Biochemist: How does the starting design, a 90-residue minibinder, sit on its target, the [ribosomal protein bS18]-alanine N-acetyltransferase from an Actinomycetes bacterium?

Target: MITYRAMIALDIPVVASLEKEIFKDDPWSMGQFKEEVSNNGITRHYLVACDAQHQIVGWAGALCAADGANTDILTIAVVPELRMRGIARHMLTSLIDWAYTKNSPQIFLEVEKNNQPAQALYISEGFEIISQRPDYYGAGIDALVMSKVLT

Starting binder: QEISKKEVIFIFGLLSDDDEDVKELYGIDDDGDLSEDAKKKIRNFIKQMIKVYKDDLVDELKEAFELSDDEIKEIFKIFKKHGGNFDYDR

Folding the sequences together gives this model.
Amino acid sequence: MITYRAMIALDIPVVASLEKEIFKDDPWSMGQFKEEVSNNGITRHYLVACDAQHQIVGWAGALCAADGANTDILTIAVVPELRMRGIARHMLTSLIDWAYTKNSPQIFLEVEKNNQPAQALYISEGFEIISQRPDYYGAGIDALVMSKVLT
Amino acid sequence: QEISKKEVIFIFGLLSDDDEDVKELYGIDDDGDLSEDAKKKIRNFIKQMIKVYKDDLVDELKEAFELSDDEIKEIFKIFKKHGGNFDYDR
Repeated sequence: MITYRAMIALDIPVVASLEKEIFKDDPWSMGQFKEEVSNNGITRHYLVACDAQHQIVGWAGALCAADGANTDILTIAVVPELRMRGIARHMLTSLIDWAYTKNSPQIFLEVEKNNQPAQALYISEGFEIISQRPDYYGAGIDALVMSKVLT
Repeated sequence: QEISKKEVIFIFGLLSDDDEDVKELYGIDDDGDLSEDAKKKIRNFIKQMIKVYKDDLVDELKEAFELSDDEIKEIFKIFKKHGGNFDYDR
């Protein structure tokens, strides 16, 4: 059984270690996560997914700078062995719900062009591809910009 | 070997600044013994924290949490004692 809760500072070392294993080329640092979590409940909404042993198996987070501003999804990750079990969808839904509470007109994300499972998830939740950024994740690794209108 | 309340207070004092919400999350009661459920949660936390050492992130942990050299050494001494098959080899 997977449970979900707000990310806290104590989670950051484990999250950063998993981040390094998952995003080998450009992982976030502990300092970057700490900056996000310090604003949780204000301009950020960061959460963790935990297994039945209370081990962190996923995380996600979004930014909304002010009431009525757009929301940006900054990260969604699930450990490889637990993917395709609805964990990412649950966390995505939590971020979308939060964007509604912030009165965001739109919610945005970037995703690797070659990440078909993530794109399918976002499309199924009403996101559309609106542009492409060349070399965003490194040379030859393009991103798709996707958005969902909330209003 | 079971983790002592003194060791738990030391770790969580440094890593969470004795945050009451964190203590509630892990079942840490200032006045009582650690329950079996609390010990299990804390042991599982320690197991995940060993990944920080294995992933060579100890210096980053020290910097992010503003720990002294002595504090970081004592934290990982406790982790090694209670972390099961903890291995310092790289």

Structural biologist: Binder helices 1 and 2 meet the target's Arg5, Ile8 and Leu10. Helix 3 spans target Leu10, Pro13, Val14 and the Gln53–Ile56 loop, while helix 4 covers target Pro13 and Met30. All structures and outcomes here are computed predictions, not measurements.

Biochemist: Each trial mutates the incumbent, the best binder so far. What does F12M+Q48K do?

Structural biologist: Binder Phe12 touches target Leu10; binder Gln48 meets target Val14 and Gln55 and hydrogen-bonds to Ile56's backbone. The variant ranks lower. Methionine only grazes Leu10 and lysine loses the backbone bond, so either could be responsible.

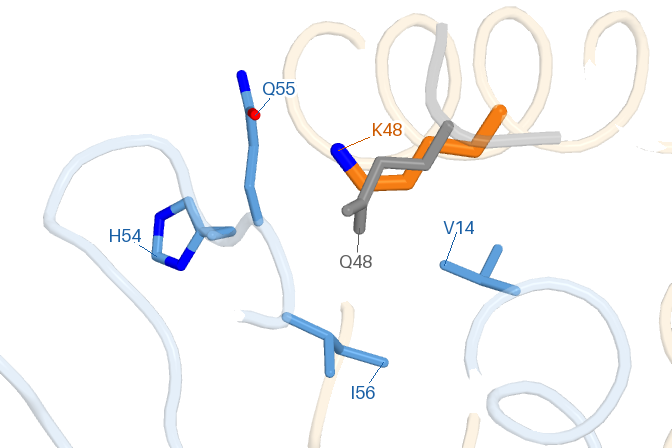
Q48K near target Val14 and Ile56, with the old side chain gray, the new orange and target residues blue. The close-ups each come from a single predicted structure, whose polar contacts are dashed; the text counts only contacts that most of the models share.

Biochemist: And Q48R+M49P+L57A+E60Q?

Structural biologist: Besides Gln48, this replaces Met49, on target Pro13 and Val14, and Leu57 and Glu60, both on target Met30. It ranks far lower, with no reliable placement. Proline may disrupt helix 3, though its effect isn't isolated.

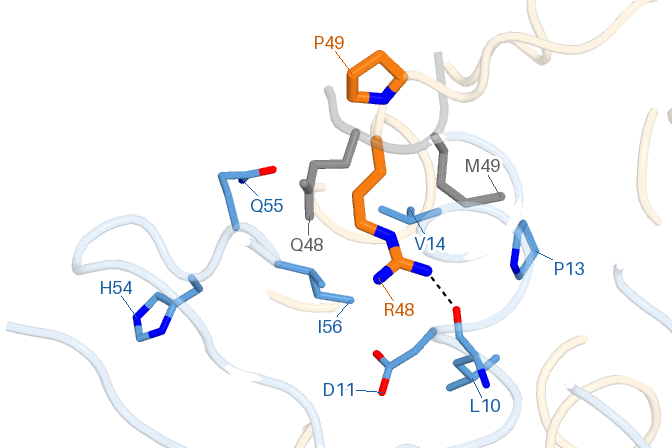
Q48R+M49P near target Pro13, Val14 and Ile56.

Biochemist: What about D55P+E60M?

Structural biologist: Binder Asp55 hydrogen-bonds with target Ser17 and Lys20, and Glu60 with target Met30's backbone. This pair ranks far lower. The binder shifts, proline makes no lasting contact, and the new methionine meets target Pro13. The lost bonds may have positioned helix 4.

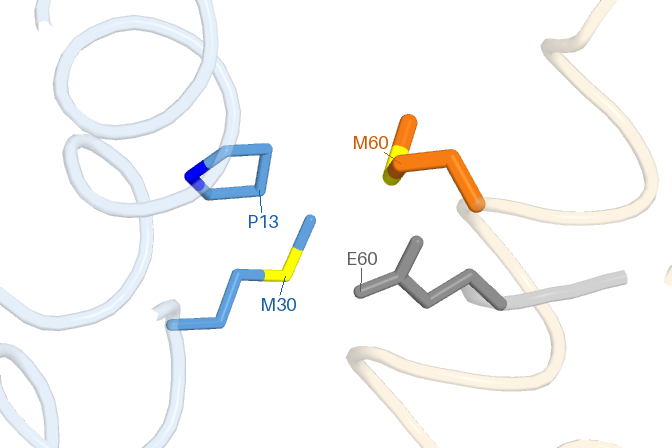
E60M near target Pro13 and Met30, with the old binder superimposed on the new pose.

Biochemist: How does L25K+Q48H+F65A fare?

Structural biologist: Binder Leu25 rests against target Arg5, Gln48 against the target loop, and Phe65 against target Pro13. The result ranks far lower, its pose uncertain. Losing the aromatic ring or glutamine's hydrogen bond could hurt, as could putting lysine beside arginine.

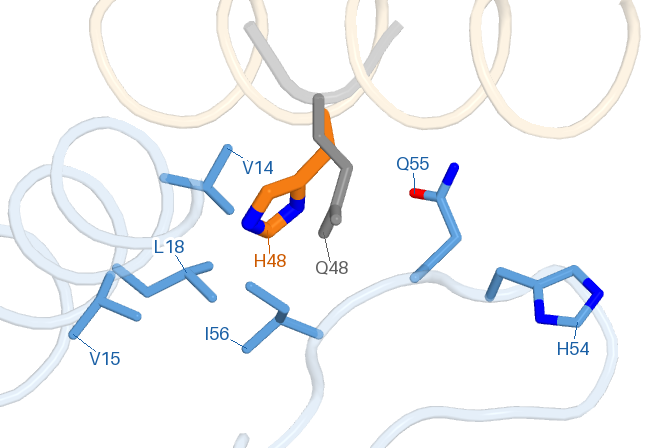
Q48H near target Val14 and Ile56, overlaid on the earlier pose.

Biochemist: And E60R+L61K+A64S?

Structural biologist: All three original residues touch target Met30, and Leu61 also meets target Pro13. The trial ranks far lower and yields no dependable pose. A charged lysine probably suits that nonpolar patch poorly, but the other mutations may contribute.

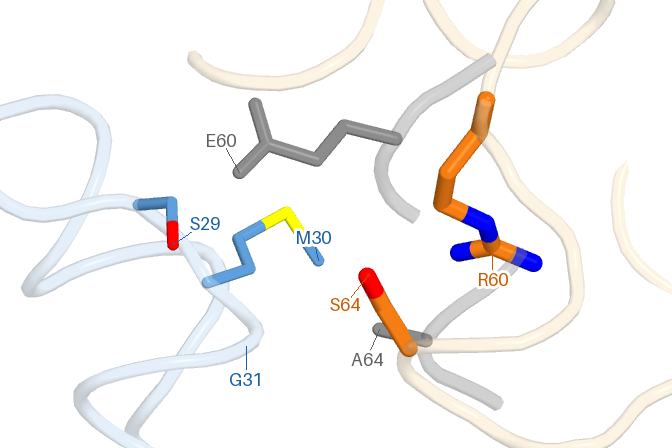
E60R+A64S near target Ser29, Met30 and Gly31.

Biochemist: What happens with F12Y+L25M?

Structural biologist: Phe12 lies on target Leu10, and Leu25 on target Arg5. This design ranks lower. Both contacts persist and methionine adds target Ile8, so local packing doesn't explain it. Hydrogen bonds lost elsewhere, to target Gln55 and Lys20, might.

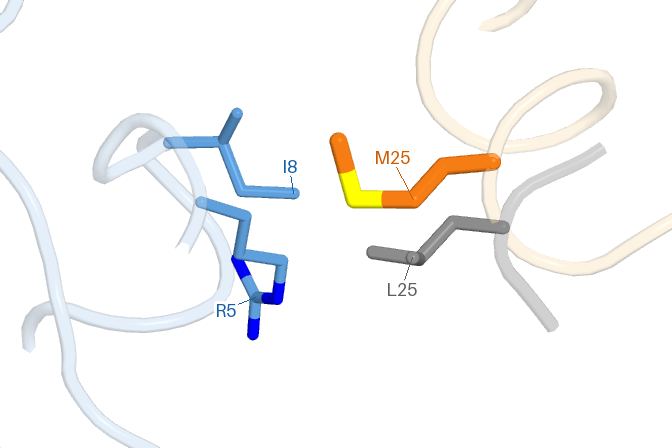
L25M near target Arg5 and Ile8.

Biochemist: What about F45N+A64V?

Structural biologist: Phe45 touches target Leu10, while Ala64 meets target Met30 and Lys34. The pair ranks higher and becomes the incumbent. Asparagine hydrogen-bonds to target His54's backbone, and valine fits against target Met30, Gly31 and Lys34. Either the polar anchor or the fuller packing could account for the gain.

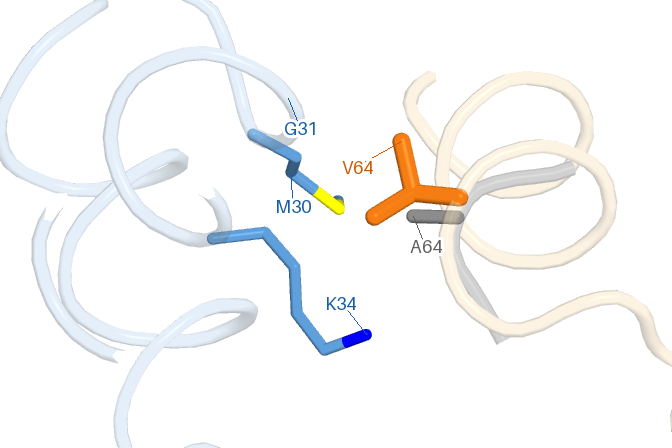
A64V near target Met30, Gly31 and Lys34.

Biochemist: And L61D+F65M?

Structural biologist: Leu61 covers target Pro13 and Met30; Phe65 now touches target Ala9, Ile12, Pro13 and Lys34. The variant ranks far lower and cannot be placed reliably. Burying aspartate's charge is probably costly, as with lysine there, though the aromatic ring also disappears.

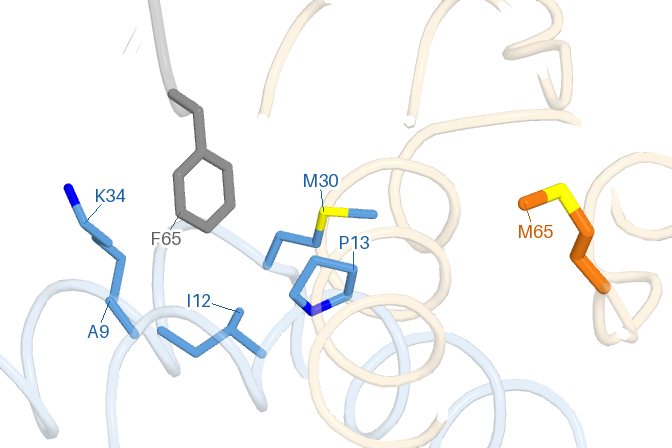
F65M near target Ala9, Pro13 and Lys34, overlaid on the earlier pose.

Biochemist: How about Y26H+N44D+Q48L+E60R?

Structural biologist: Tyr26 touches target Leu10, while Asn44, Gln48 and Glu60 hydrogen-bond to the target backbone at Gln53, Ile56 and Met30, respectively. This ranks far lower, without a trustworthy pose. Leucine cannot make glutamine's hydrogen bond, one possible cause among several.

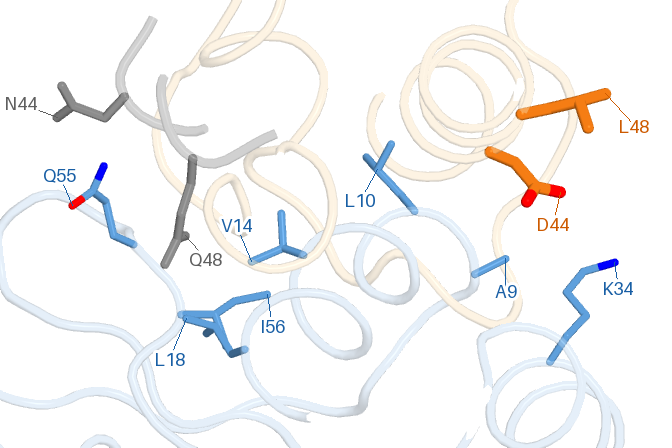
N44D+Q48L near target Val14, Gln55 and Ile56, overlaid on the earlier pose.

Biochemist: What does V22T+N44D+L57M do?

Structural biologist: Val22 now has no stable contact, Asn44 holds target Gln53 and Gln55, and Leu57 meets target Ser17, Lys20 and Met30. The combination ranks higher, and all three carry forward. Threonine brushes target Ile8, aspartate hydrogen-bonds to target His54, and the longer, flexible methionine adds target Ala16. The latter two seem the likelier contributors.

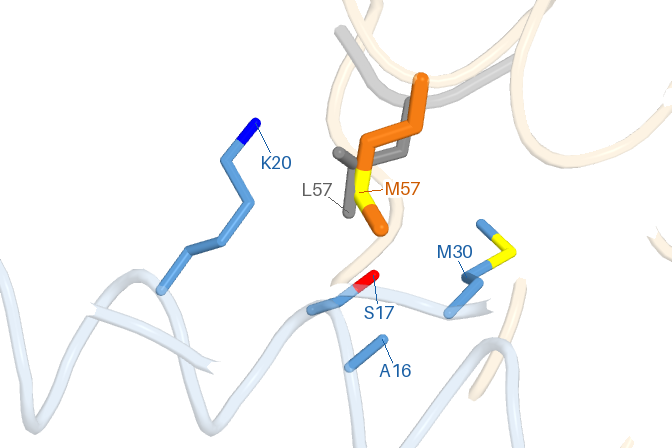
L57M near target Ala16, Ser17, Lys20 and Met30.

Biochemist: And E7D+D37E+M49Q+Y53I?

Structural biologist: Binder Glu7 and Asp37 lack lasting contacts. Met49 lies on target Pro13 and Val14, and Tyr53 skims target Ser17 and Met30. Ranking higher, this becomes the incumbent. Glutamine keeps methionine's contacts and hydrogen-bonds to target Leu10's backbone, while isoleucine reaches target Pro13. Both plausibly help, satisfying a polar backbone group and covering a nonpolar ring.

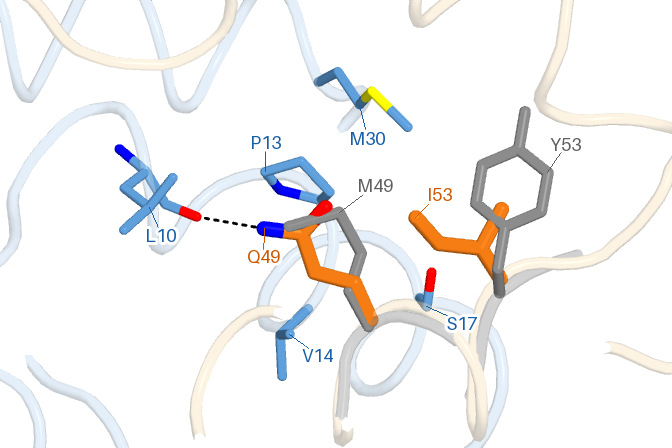
M49Q+Y53I near target Leu10, Pro13 and Val14.

Biochemist: What about I53V+M57Q+F65P?

Structural biologist: Ile53 and Phe65 both touch target Pro13, and Met57 spans target Ala16, Ser17, Lys20 and Met30. The trial ranks far lower, leaving the pose unresolved. All three remove nonpolar surface, and proline may distort helix 4.

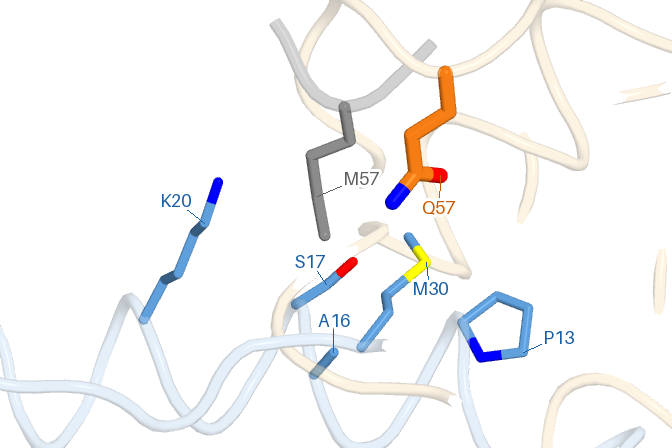
M57Q near target Ala16, Lys20 and Met30, overlaid on the earlier pose.

Biochemist: How does D17L+L25V+F76L fare?

Structural biologist: Asp17 touches target Ala9, Leu25 touches target Arg5, and Phe76 has no consistent target partner. It ranks about the same, so the incumbent stays. Leucine and valine preserve those contacts, valine adding target Ile8, which suggests a tolerant edge.

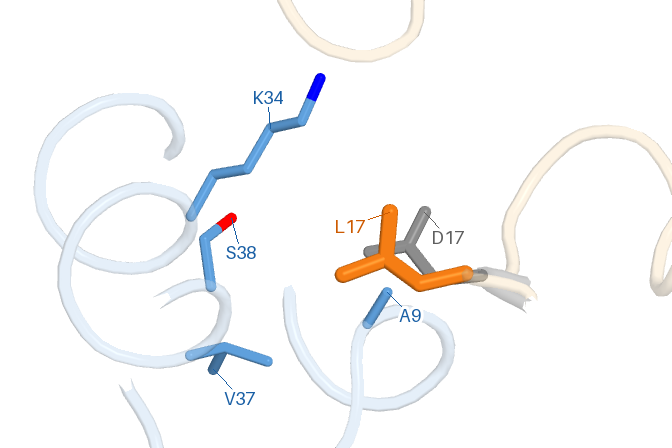
D17L near target Ala9 and Lys34.

Biochemist: And L25E+K40W+F65L?

Structural biologist: Leu25 meets target Arg5, Lys40 grazes target His54, and Phe65 covers target Ala9, Pro13 and Lys34. This one ranks far lower. Glutamate still touches Arg5, tryptophan finds no steady partner, and the new leucine merely brushes Lys34. Lost aromatic packing is the likeliest explanation, though not isolated.

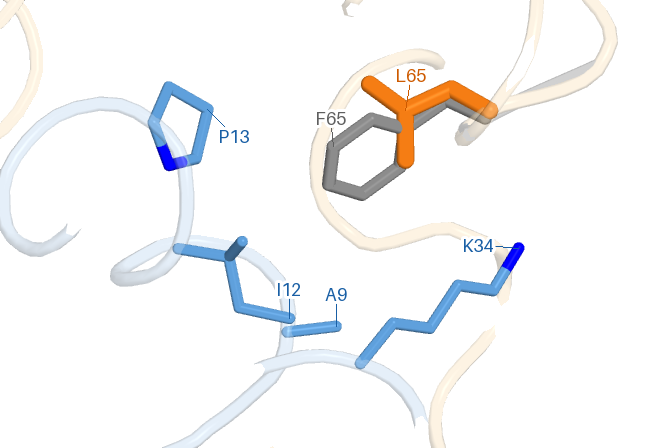
F65L near target Ala9, Pro13 and Lys34.

Biochemist: What happens with D17G+E24K+I42V+V52L?

Structural biologist: Asp17 touches target Ala9, Ile42 target Leu10, and Val52 target Val14 and Ser17; Glu24 has no stable contact. The variant ranks lower. Glycine nearly loses Ala9, lysine stays unengaged, valine keeps Leu10, and leucine adds target Leu18. Binder Met57 loses target Lys20, but no clear cause emerges.

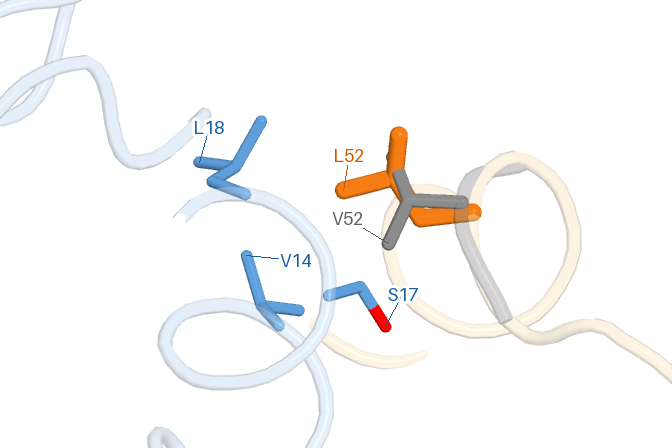
V52L near target Val14, Ser17 and Leu18.

Biochemist: And L15F+D44E+Q49M+H82Y?

Structural biologist: Binder Leu15's backbone and Gln49's side chain hydrogen-bond to target Leu10's backbone. Asp44 bonds to target His54, and His82 lacks a lasting contact. This design ranks lower. Phenylalanine and methionine lie against target Leu10 and Pro13, glutamate still touches His54, and tyrosine stays unengaged. Those three hydrogen bonds vanish, and packing apparently doesn't compensate.

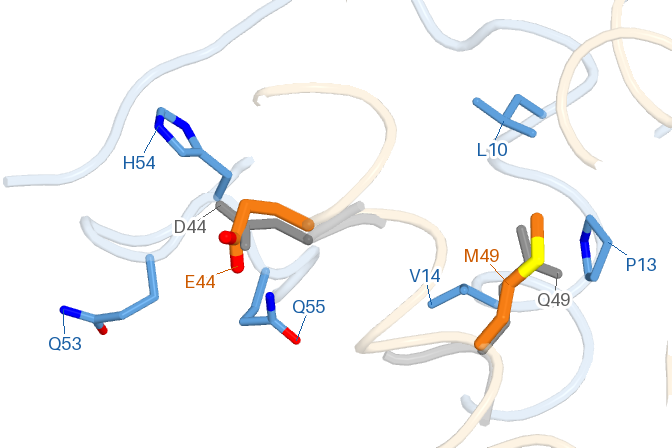
D44E+Q49M near target Leu10, Pro13 and His54.

Biochemist: Which design is best overall?

Structural biologist: The one combining F45N+A64V, V22T+N44D+L57M and E7D+D37E+M49Q+Y53I. It ranks far higher than the start, with a confidently predicted interface.

Final binder: QEISKKDVIFIFGLLSDDDEDTKELYGIDDDGDLSEEAKKKIRDNIKQQIKVIKDDMVDELKEVFELSDDEIKEIFKIFKKHGGNFDYDR

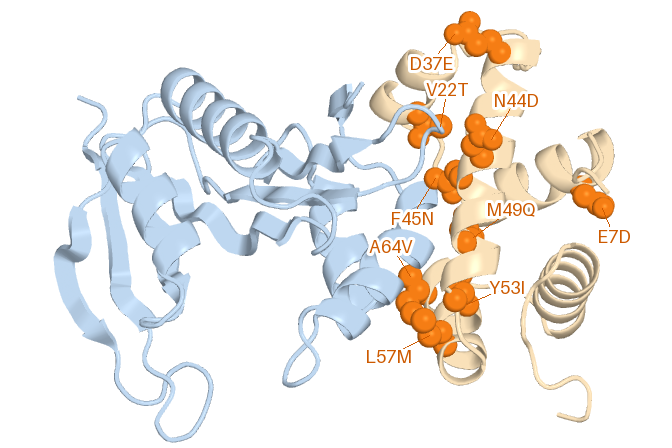
The final complex, target pale blue and binder pale orange, with side chains that differ from the start as orange spheres.

Biochemist: So what does this target want from a binder?

Structural biologist: The predictions favor nonpolar cover over target Pro13, Val14 and Met30, supplied by binder Val52, Ile53, Met57, Leu61, Val64 and aromatic Phe65, with binder Tyr26 and Ile42 against target Leu10.

They also favor well-placed hydrogen bonds. Binder Gln48, Gln49 and Glu60 reach the target backbone at Ile56, Leu10 and Met30. The shorter Asp44 engages target His54, and Asn45 now bonds to target Asp11.

They argue against charge at binder position 61, smaller residues at 65, prolines in the interface helices, and trading those hydrogen bonds for bulk. Because every trial combines mutations, each single-position preference remains an inference.